Target, an Imm41 family immunity protein from Gammaproteobacteria: MKLYEIERYSATHPDWEGSFSERLYEHNEWNIDAFWKLHKELADLAIWLKTYDEVDKQLFGKLLGIQKSVWMMVASHFNKNDTVLINGVTDEELQEFIERFDMVFLAISTGNILPESSFDLVNPLIKNNQD
Starting antibody, heavy-chain variable domain then light-chain variable domain: VH: QVQLQESGPGLVAPSQSLSITCTVSGFSLTRYIVNWVRQPPGKGLEWLGMIFHDGSTRYNSALKSRLSISKDNSKSQVFLKMNSLHTDDTARYYCARNGGTGRFYWGQGTTVTVSS VL: DIVLTQSPASLSASVGETVTITCRASGNIVNLLAWYQQKQGKSPQLLVYYANKLKDGVPSRFSGSGSGTQYSLKINSLQPDDFGSYYCQHAYDLTTFGGGTKLEIK

Predicted starting complex, target first:
């Protein structure tokens, strides 16, 4: 499985520019398109891991790093004693994106994958079930 | 602030079609799912269907043959059409946005009576 | 389609009592269950989501519990404003509602 968005989250990756990490940390921007690309890959990873009993320690470390990185920035945004302000979304939208972010990590760790119809914000890169 | 408001015909004759419009504000139909739910007088809630951000739809399997949900993103409107009305289709009709993790944000509802 | 079986269909209780309403799903809904209160002539009002998370502004005497296929809403120390109808709802894939519970003053 290719992990391009997960790997380019690192500032040392040659394609770091334009990643969700770069937009968030260098521009204080919640870039919606970059977020959905990362989220899609995390969702695909959750599906892939469901067929295996193990996760590689190096991959697990990257996943923890991404989760910590996003939450540190979000926590700073809502802390009135901090100077960080995340742009590109309203505070209400940010909380909805955080739900999507948290739930995909929960899906990776538990194997409980929720359909897009269970969320308020829908990832446009994930195919929907139709009648 | 998320708001949904239904507008319907009030009274409709049997065998005709019902059309209801849901006008939304405070969110974009290009990013969110909207549901339709009805409640006959004195009875429980019945989910009718949903429309996704991309216009795809899912329906209550028992009513699917009579239902059509569509939307106009630029007008912030979602439409419910139900064909071949019966008196049993008398109900309060709601539109509702998904609120995530199994919850809805509800409109106020509009009452539709199917009667000669 | 997942069916929600809600019980009891009606319940009489006095102010100050504690009541429990149950909702059983025909399949695992992974805590994607919400509880609503509905007053006559009004839209449903959210109480609990994700099985056990209380909506902001809802009194702490309301609580949700359960997992898998079995879920409950508990109302401690009933107040006059708590009488009305209650519905469970799931949103795993499609959405369905429980049949409802009318909570009436004894």
């Amino acid at each position: 499985m290719k992990l391009y968005e997960i790997e380019r989250y690192s500032a040392t990756h040659p394609d770091w520019e334009g990643s969700f990490s770069e937009r968030l940390y260098e521009h204080n921007e919640w870039n919606i398109d970059a977020f959905w690309k990362l989220h899609k890959e995390l969702a695909d990873l959750a599906i892939w891991l469901k067929t295996y009993d193990e996760v590689d320690k190096q991959l697990f470390g990257k996943l923890l790093g991404i989760q910590k990185s996003v939450w540190m920035m979000v926590a700073s945004h809502f802390n009135k004693n901090d100077t960080v302000l995340i742009n590109g979304v309203t505070d209400e939208e940010l909380q909805e994106f955080i739900e999507r972010f948290d739930m995909v990590f929960l899906a990776i760790s538990t194997g409980n994958i929720l359909p897009e119809s269970s969320f308020d914000l829908v990832n446009p890169l994930i195919k929907n079930n139709q009648d | 602030q998320v708001q949904l408001q239904e507008s319907g015909p009030g009274l409709v004759a049997p065998s005709q079609s019902l059309s209801i419009t849901c006008t939304v504000s405070g969110f974009s139909l290009t990013r969110y799912i909207v549901n339709w739910v009805r409640q006959p007088p004195g009875k429980g809630l019945e989910w009718l269907g949903m429309i996704f951000h991309d216009g795809s739809t899912r329906y209550n399997s028992a009513l699917k043959s009579r239902l059509s949900i569509s939307k106009d993103n630029s007008k912030s409107q979602v439409f419910l059409k139900m064909n071949s009305l019966h008196t049993d289709d008398t109900a309060r009709y709601y539109c509702a946005r998904n609120g995530g993790t199994g919850r809805f944000y509800w409109g106020q509802g509009t009452t539709v009576t199917v009667s000669s | 389609d997942i069916v929600l079986t809600q019980s009891p269909a009606s319940l009489s209780a006095s102010v100050g009592e504690t009541v429990t309403i149950t909702c059983r799903a025909s399949g695992n809904i992974v805590n994607l269950l919400a509880w609503y209160q509905q007053k006559q002539g009004k839209s449903p009002q959210l109480l609990v989501y994700y099985a056990n998370k209380l909506k902001d502004g809802v009194p702490s005497r309301f609580s949700g519990s359960g997992s898998g296929t079995q879920y409950s809403l508990k109302i401690n120390s009933l107040q006059p404003d708590d009488f009305g109808s209650y519905y469970c709802q799931h949103a795993y894939d499609l959405t369905t509602f429980g049949g409802g519970t009318k909570l009436e003053i004894k």

Where does the antibody sit? The modelled site combines an acidic helical stretch of the target (E92, E93, E96, E99, with M103 further along), a short helical segment (E116, S117, S118), the loops around it (N112 to P115 and F119 to P124), and the tail from N128 to D131. In the starting model, heavy-chain R31 and R97 form salt bridges with the acidic residues, heavy-chain CDR-H2 lies over S117 and the tail, and the light chain covers L114 and its neighbors.

How are the candidates judged? Structures and outcomes alike are computed, not measured: each shift in binding is a structure prediction model's own rating of that variant's interface. Each candidate carries one mutation and is compared with the reference, the best design so far; a candidate predicted to bind better becomes the new reference. Residues are numbered sequentially along each chain, not by an antibody scheme.

### Light-chain L32F

Determine whether the light-chain L32F variant retains, exceeds, or falls short of the binding of the reference.

It is predicted to fall far short of it, so the starting design remains the reference. L32, in CDR-L1, rests against the target's L114, one greasy side chain against another. The model cannot place F32 with any confidence. Phenylalanine is also hydrophobic, so the likelier problem is its larger, flat ring in a space that suits leucine.

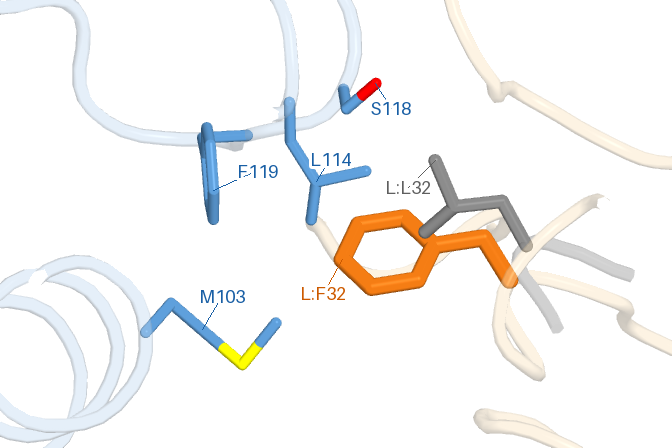
Close-up of light-chain L32F with the target's M103, L114, S118 and F119; the old side chain is gray, the new one orange and the target's residues blue. Here and below, any dashes link polar atoms that lie close in one sampled model; a bond that most other predictions lack is treated as absent in the text.

### Light-chain Y92H

Can light-chain Y92H be regarded as beneficial for engagement of the target?

No, it is predicted to be detrimental, and the reference is unchanged. Y92, in CDR-L3, lays its aromatic ring against the target's L114 and P115. H92 has no reliably modelled position. Histidine is smaller and more polar than tyrosine, so it probably makes a poorer partner for this hydrophobic patch.

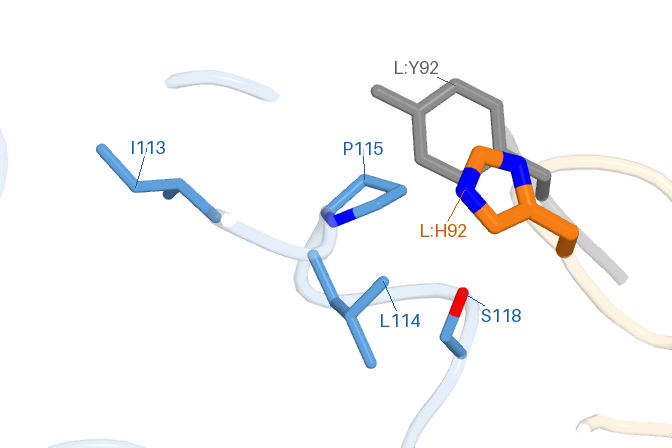
Close-up of light-chain Y92H with the target's I113, L114, P115 and S118.

### Heavy-chain F52W

Could I trouble you to assess whether heavy-chain F52W turns this antibody into a better or a worse binder?

A better binder, by prediction, so W52 is carried forward into the new reference. F52, in CDR-H2, sits against the target's S117 and N128. W52 instead covers E116, S117 and V122. The larger aromatic surface plausibly accounts for the gain. It comes with some cost on the light chain: A91 loses its backbone H-bond to S118, and Y92 no longer touches L114, though it keeps P115.

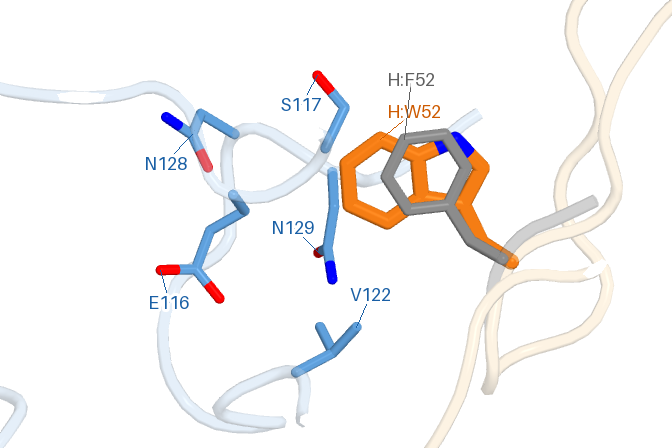
Close-up of heavy-chain F52W with the target's E116, S117, V122, N128 and N129.

### Heavy-chain H53Y

Good or bad for binding: heavy-chain H53Y?

Bad, and by a wide margin in the prediction; the reference keeps H53. This CDR-H2 residue, next to W52, lies against the target's V122 and P124. Y53 has no dependable placement in the model. An aromatic ring would not normally be unwelcome beside valine and proline, so tyrosine's extra bulk is the more likely obstacle.

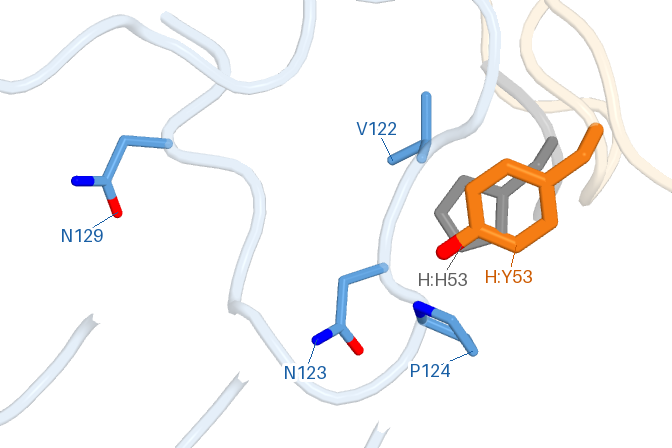
Close-up of heavy-chain H53Y with the target's V122, N123, P124 and N129.

### Heavy-chain D54N

Assess whether heavy-chain D54N damages binding to the target.

It does; predicted binding suffers, and D54 stays in the reference. The contacts offer little explanation. In the current reference, D54 of CDR-H2 only grazes the target's Q130, and N54 makes no lasting contact at all. The two side chains are nearly the same size, so the lost negative charge may matter, but no modelled contact shows how.

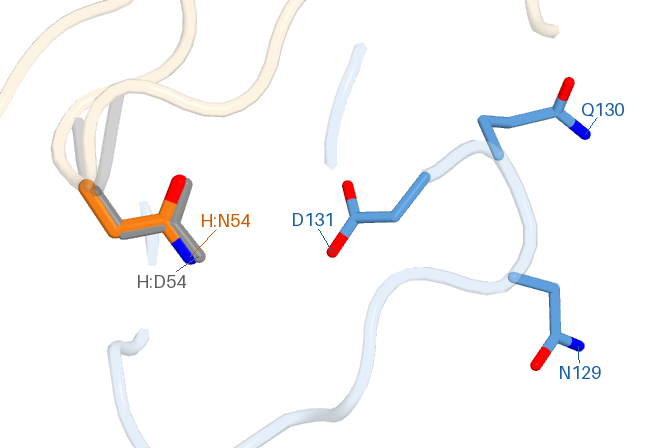
Close-up of heavy-chain D54N with the target's N129, Q130 and D131.

### Heavy-chain S56N

Assuming the heavy-chain S56N variant were built, would it beat the reference at binding the target?

Probably not; the two are predicted to be about even, and the reference keeps S56. Serine here, in CDR-H2, rests on the target's Q130. N56 reaches N129 as well, but touches both only lightly. One small polar residue replaces another beside a polar tail, which may be why little changes.

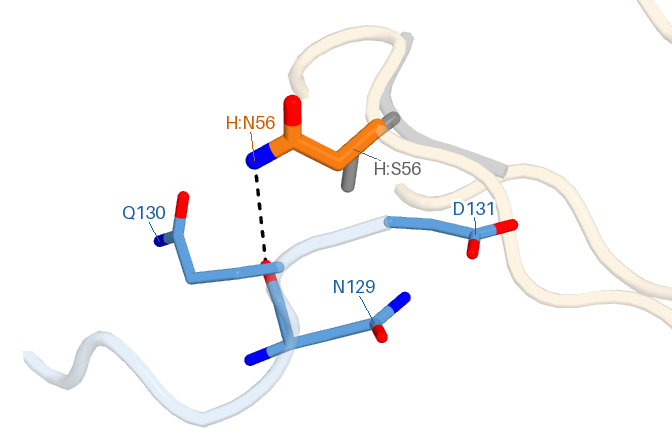
Close-up of heavy-chain S56N with the target's N129, Q130 and D131.

### Heavy-chain N98G

Does heavy-chain N98G retain, exceed, or fall short of the binding of the reference?

It is predicted to fall far short, so N98 remains. In CDR-H3, the N98 side chain H-bonds to the target's backbone at S117 and F119. Glycine has no side chain with which to make those bonds, and the model finds no trustworthy position for G98. Losing them is the likely reason for the drop.

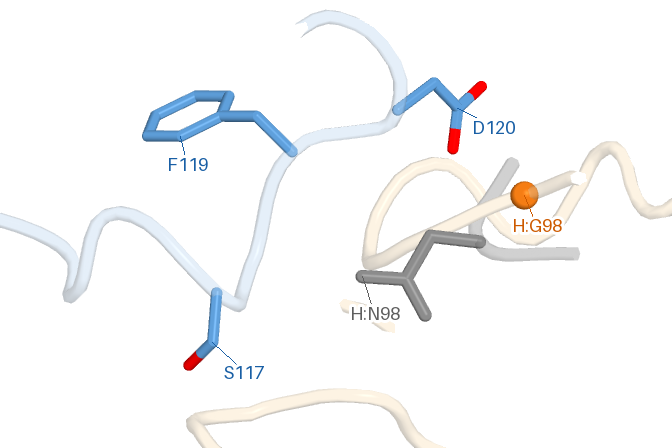
Close-up of heavy-chain N98G with the target's S117, F119 and D120.

### Heavy-chain G100A

Can heavy-chain G100A be regarded as beneficial for engagement of the target?

No, it is predicted to be strongly detrimental, and the reference keeps G100. This CDR-H3 glycine passes close to the target's E99, S118, F119 and D120 with only light contact. Alanine adds a single methyl group, yet A100 cannot be positioned with confidence. Perhaps the loop has no room here for any side chain.

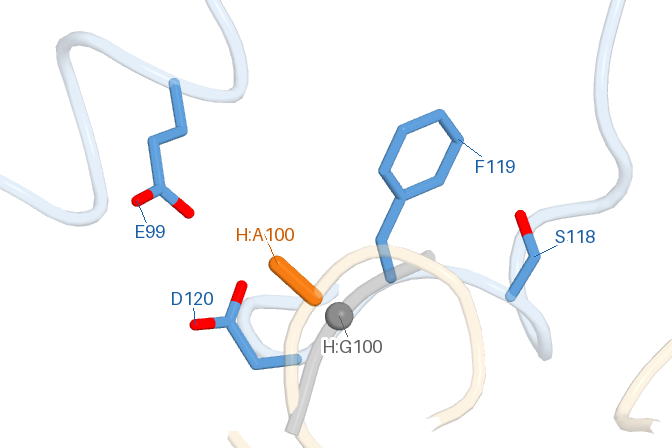
Close-up of heavy-chain G100A with the target's E99, S118, F119 and D120.

### Heavy-chain D54Y

Would heavy-chain D54Y make this antibody a better or a worse binder?

A much worse one, according to the prediction; D54 stays. Its contact with the target's Q130 is slight, and Y54 settles into no convincing position. Like D54N, this mutation removes the negative charge, but it also adds a bulky ring, which may explain the larger loss. The slight contact at D54 does not itself account for either result.

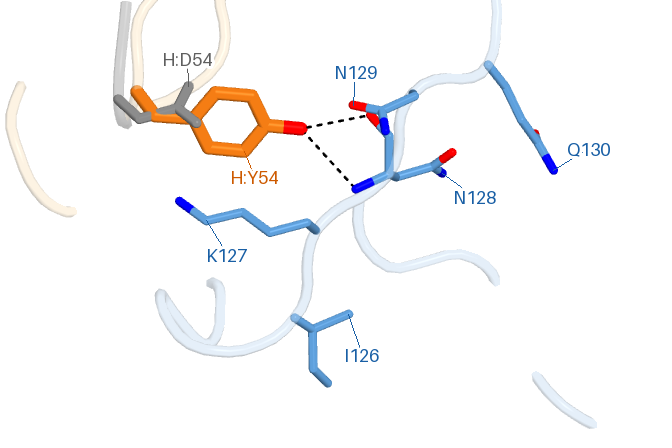
Close-up of heavy-chain D54Y with the target's I126, K127, N128, N129 and Q130.

### Heavy-chain G102S

Good or bad for binding: heavy-chain G102S?

Bad, with a large predicted loss, so the reference is unchanged. G102, in CDR-H3, pairs with the target's S118, backbone to backbone. Serine has a backbone too and could in principle keep that bond, but the model gives S102 no secure position. The added side chain, small as it is, may disturb the close approach.

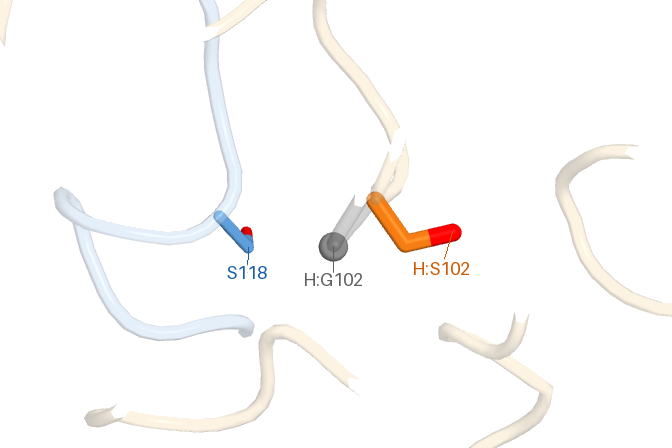
Close-up of heavy-chain G102S with the target's S118.

### Heavy-chain G100R

Does heavy-chain G100R damage binding to the target?

It does; predicted binding suffers badly, and G100 is kept. On contacts alone this is surprising. R100 H-bonds to the target's Q95 and lies against Q95, E96 and E99, while heavy-chain T57, Y59 and K64 all gain contacts with D131. A positive charge near acidic residues looks favorable, but the long side chain probably costs the loop more than these contacts return.

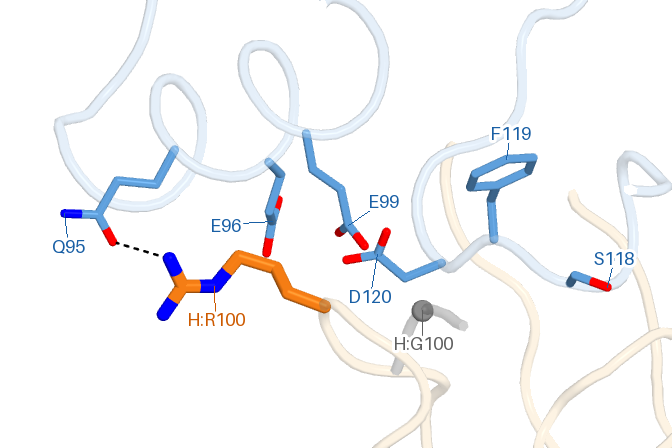
Close-up of heavy-chain G100R with the target's Q95, E96, E99, S118, F119 and D120.

### Heavy-chain N98S

Assuming the heavy-chain N98S variant were built, would it beat the reference at binding the target?

Probably not; it is predicted to fall far short, and N98 stays. The asparagine side chain holds the target's backbone at S117 and F119. Serine is polar as well, but S98 has no well-defined position in the model. Its shorter side chain probably cannot replace those bonds, which also fits the result for N98G.

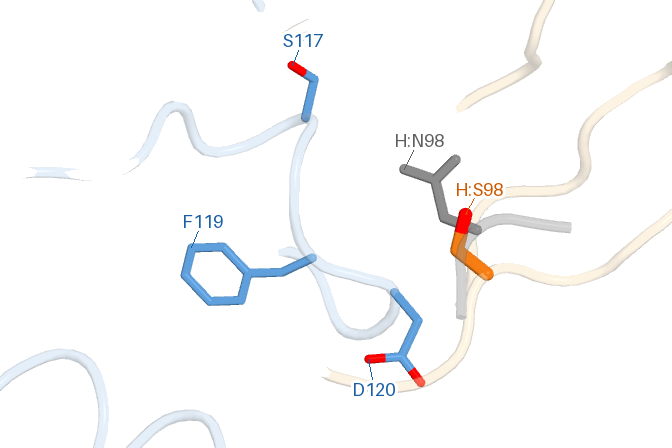
Close-up of heavy-chain N98S with the target's S117, F119 and D120.

### Heavy-chain T101L

Determine whether the heavy-chain T101L variant retains, exceeds, or falls short of the binding of the reference.

It is predicted to exceed it, so L101 joins W52 in the new reference. In CDR-H3, T101 contributes a backbone-to-backbone H-bond with the target's S118. L101 keeps that bond and adds side-chain contact with E99 and M103. Leucine's greater hydrophobic surface beside M103 is a plausible source of the gain. Heavy-chain K64 also forms a salt bridge with D131.

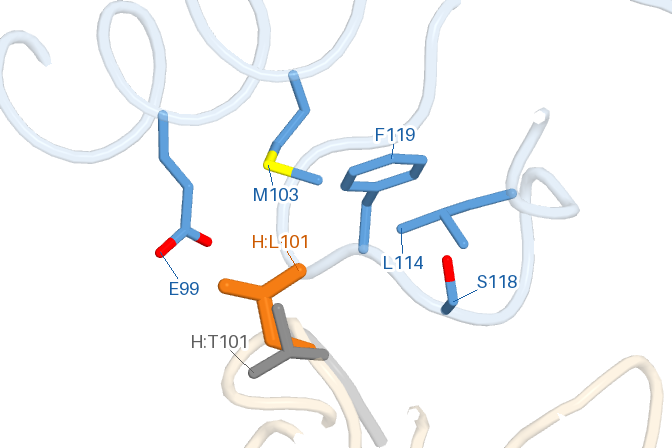
Close-up of heavy-chain T101L with the target's E99, M103, L114, S118 and F119.

### Light-chain A91S

Can light-chain A91S be regarded as beneficial for engagement of the target?

No, it is predicted to be inconsequential, and the reference keeps A91. This CDR-L3 residue makes only faint contact with the target's S117 and S118, and S91 does the same. The two side chains are both small, which fits the even result. Heavy-chain H53 gains contact with P124, with no visible benefit.

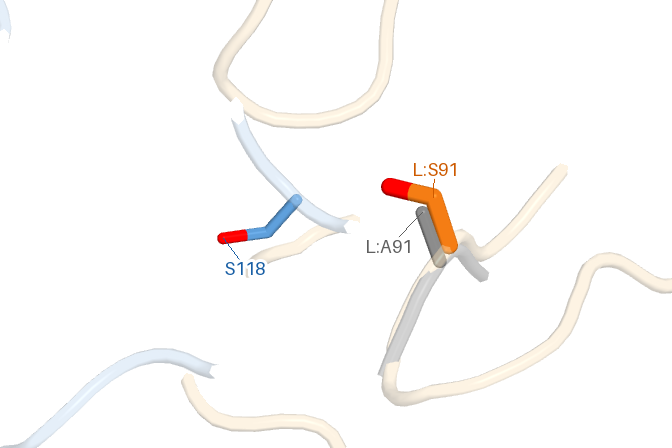
Close-up of light-chain A91S with the target's S118.

### Light-chain D93G

Could I trouble you to assess whether light-chain D93G makes for a better or a worse binder?

Neither; it is predicted to stay comparable, and D93 remains. This CDR-L3 residue uses its backbone to H-bond to the target's S117, and G93 keeps that bond, so the aspartate side chain seems dispensable. On the heavy chain, R58 and K64 lose their contacts with D131, yet the predicted outcome barely moves.

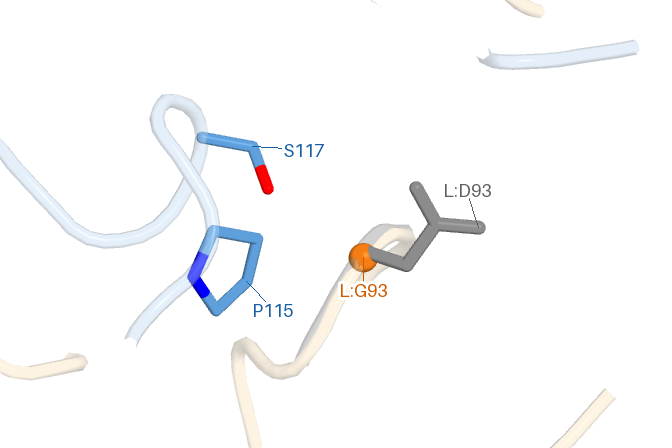
Close-up of light-chain D93G with the target's P115 and S117.

### The final design

Which design stands at the end? It is the starting antibody with heavy-chain F52W and T101L, predicted to bind far better than the start, through an interface modelled with moderate confidence.

Final antibody, heavy-chain variable domain then light-chain variable domain: VH: QVQLQESGPGLVAPSQSLSITCTVSGFSLTRYIVNWVRQPPGKGLEWLGMIWHDGSTRYNSALKSRLSISKDNSKSQVFLKMNSLHTDDTARYYCARNGGLGRFYWGQGTTVTVSS VL: DIVLTQSPASLSASVGETVTITCRASGNIVNLLAWYQQKQGKSPQLLVYYANKLKDGVPSRFSGSGSGTQYSLKINSLQPDDFGSYYCQHAYDLTTFGGGTKLEIK

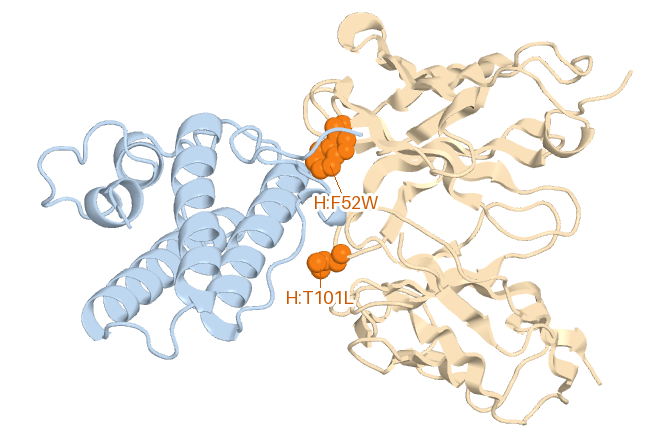
The whole final complex, with the target in pale blue, the antibody in pale orange, and the side chains that differ from the start as orange spheres.

### What this target wants from a binder

Which positions carry the interface? The predictions point to heavy-chain CDR-H3 above all. Position 98 favors asparagine, whose side chain holds the target's backbone at S117 and F119; neither glycine nor serine substitutes for it. Positions 100 and 102 favor glycine, since every side chain tried there costs a great deal, even one that gains contacts. Position 101 favors leucine over threonine, reaching M103 while its backbone holds S118.

What suits the rest of the surface? In CDR-H2, a broad aromatic residue at position 52 is favored over S117 and V122. H53 and D54 are best left alone, although the reason at D54 remains unclear. On the light chain, the patch around L114 and P115 favors leucine at position 32 and tyrosine at 92. Heavy-chain R31 and R97 pair with the target's E93, E96 and D120, which makes positive charge look sensible there, but neither was varied.

What should be avoided? The predictions disfavor extra bulk at light-chain 32 and heavy-chain 53, and any side chain at the CDR-H3 glycines. They are indifferent to the small changes tried at heavy-chain 56 and light-chain 91 and 93. A new contact is not a gain in itself: G100R adds several and is still predicted to bind far worse.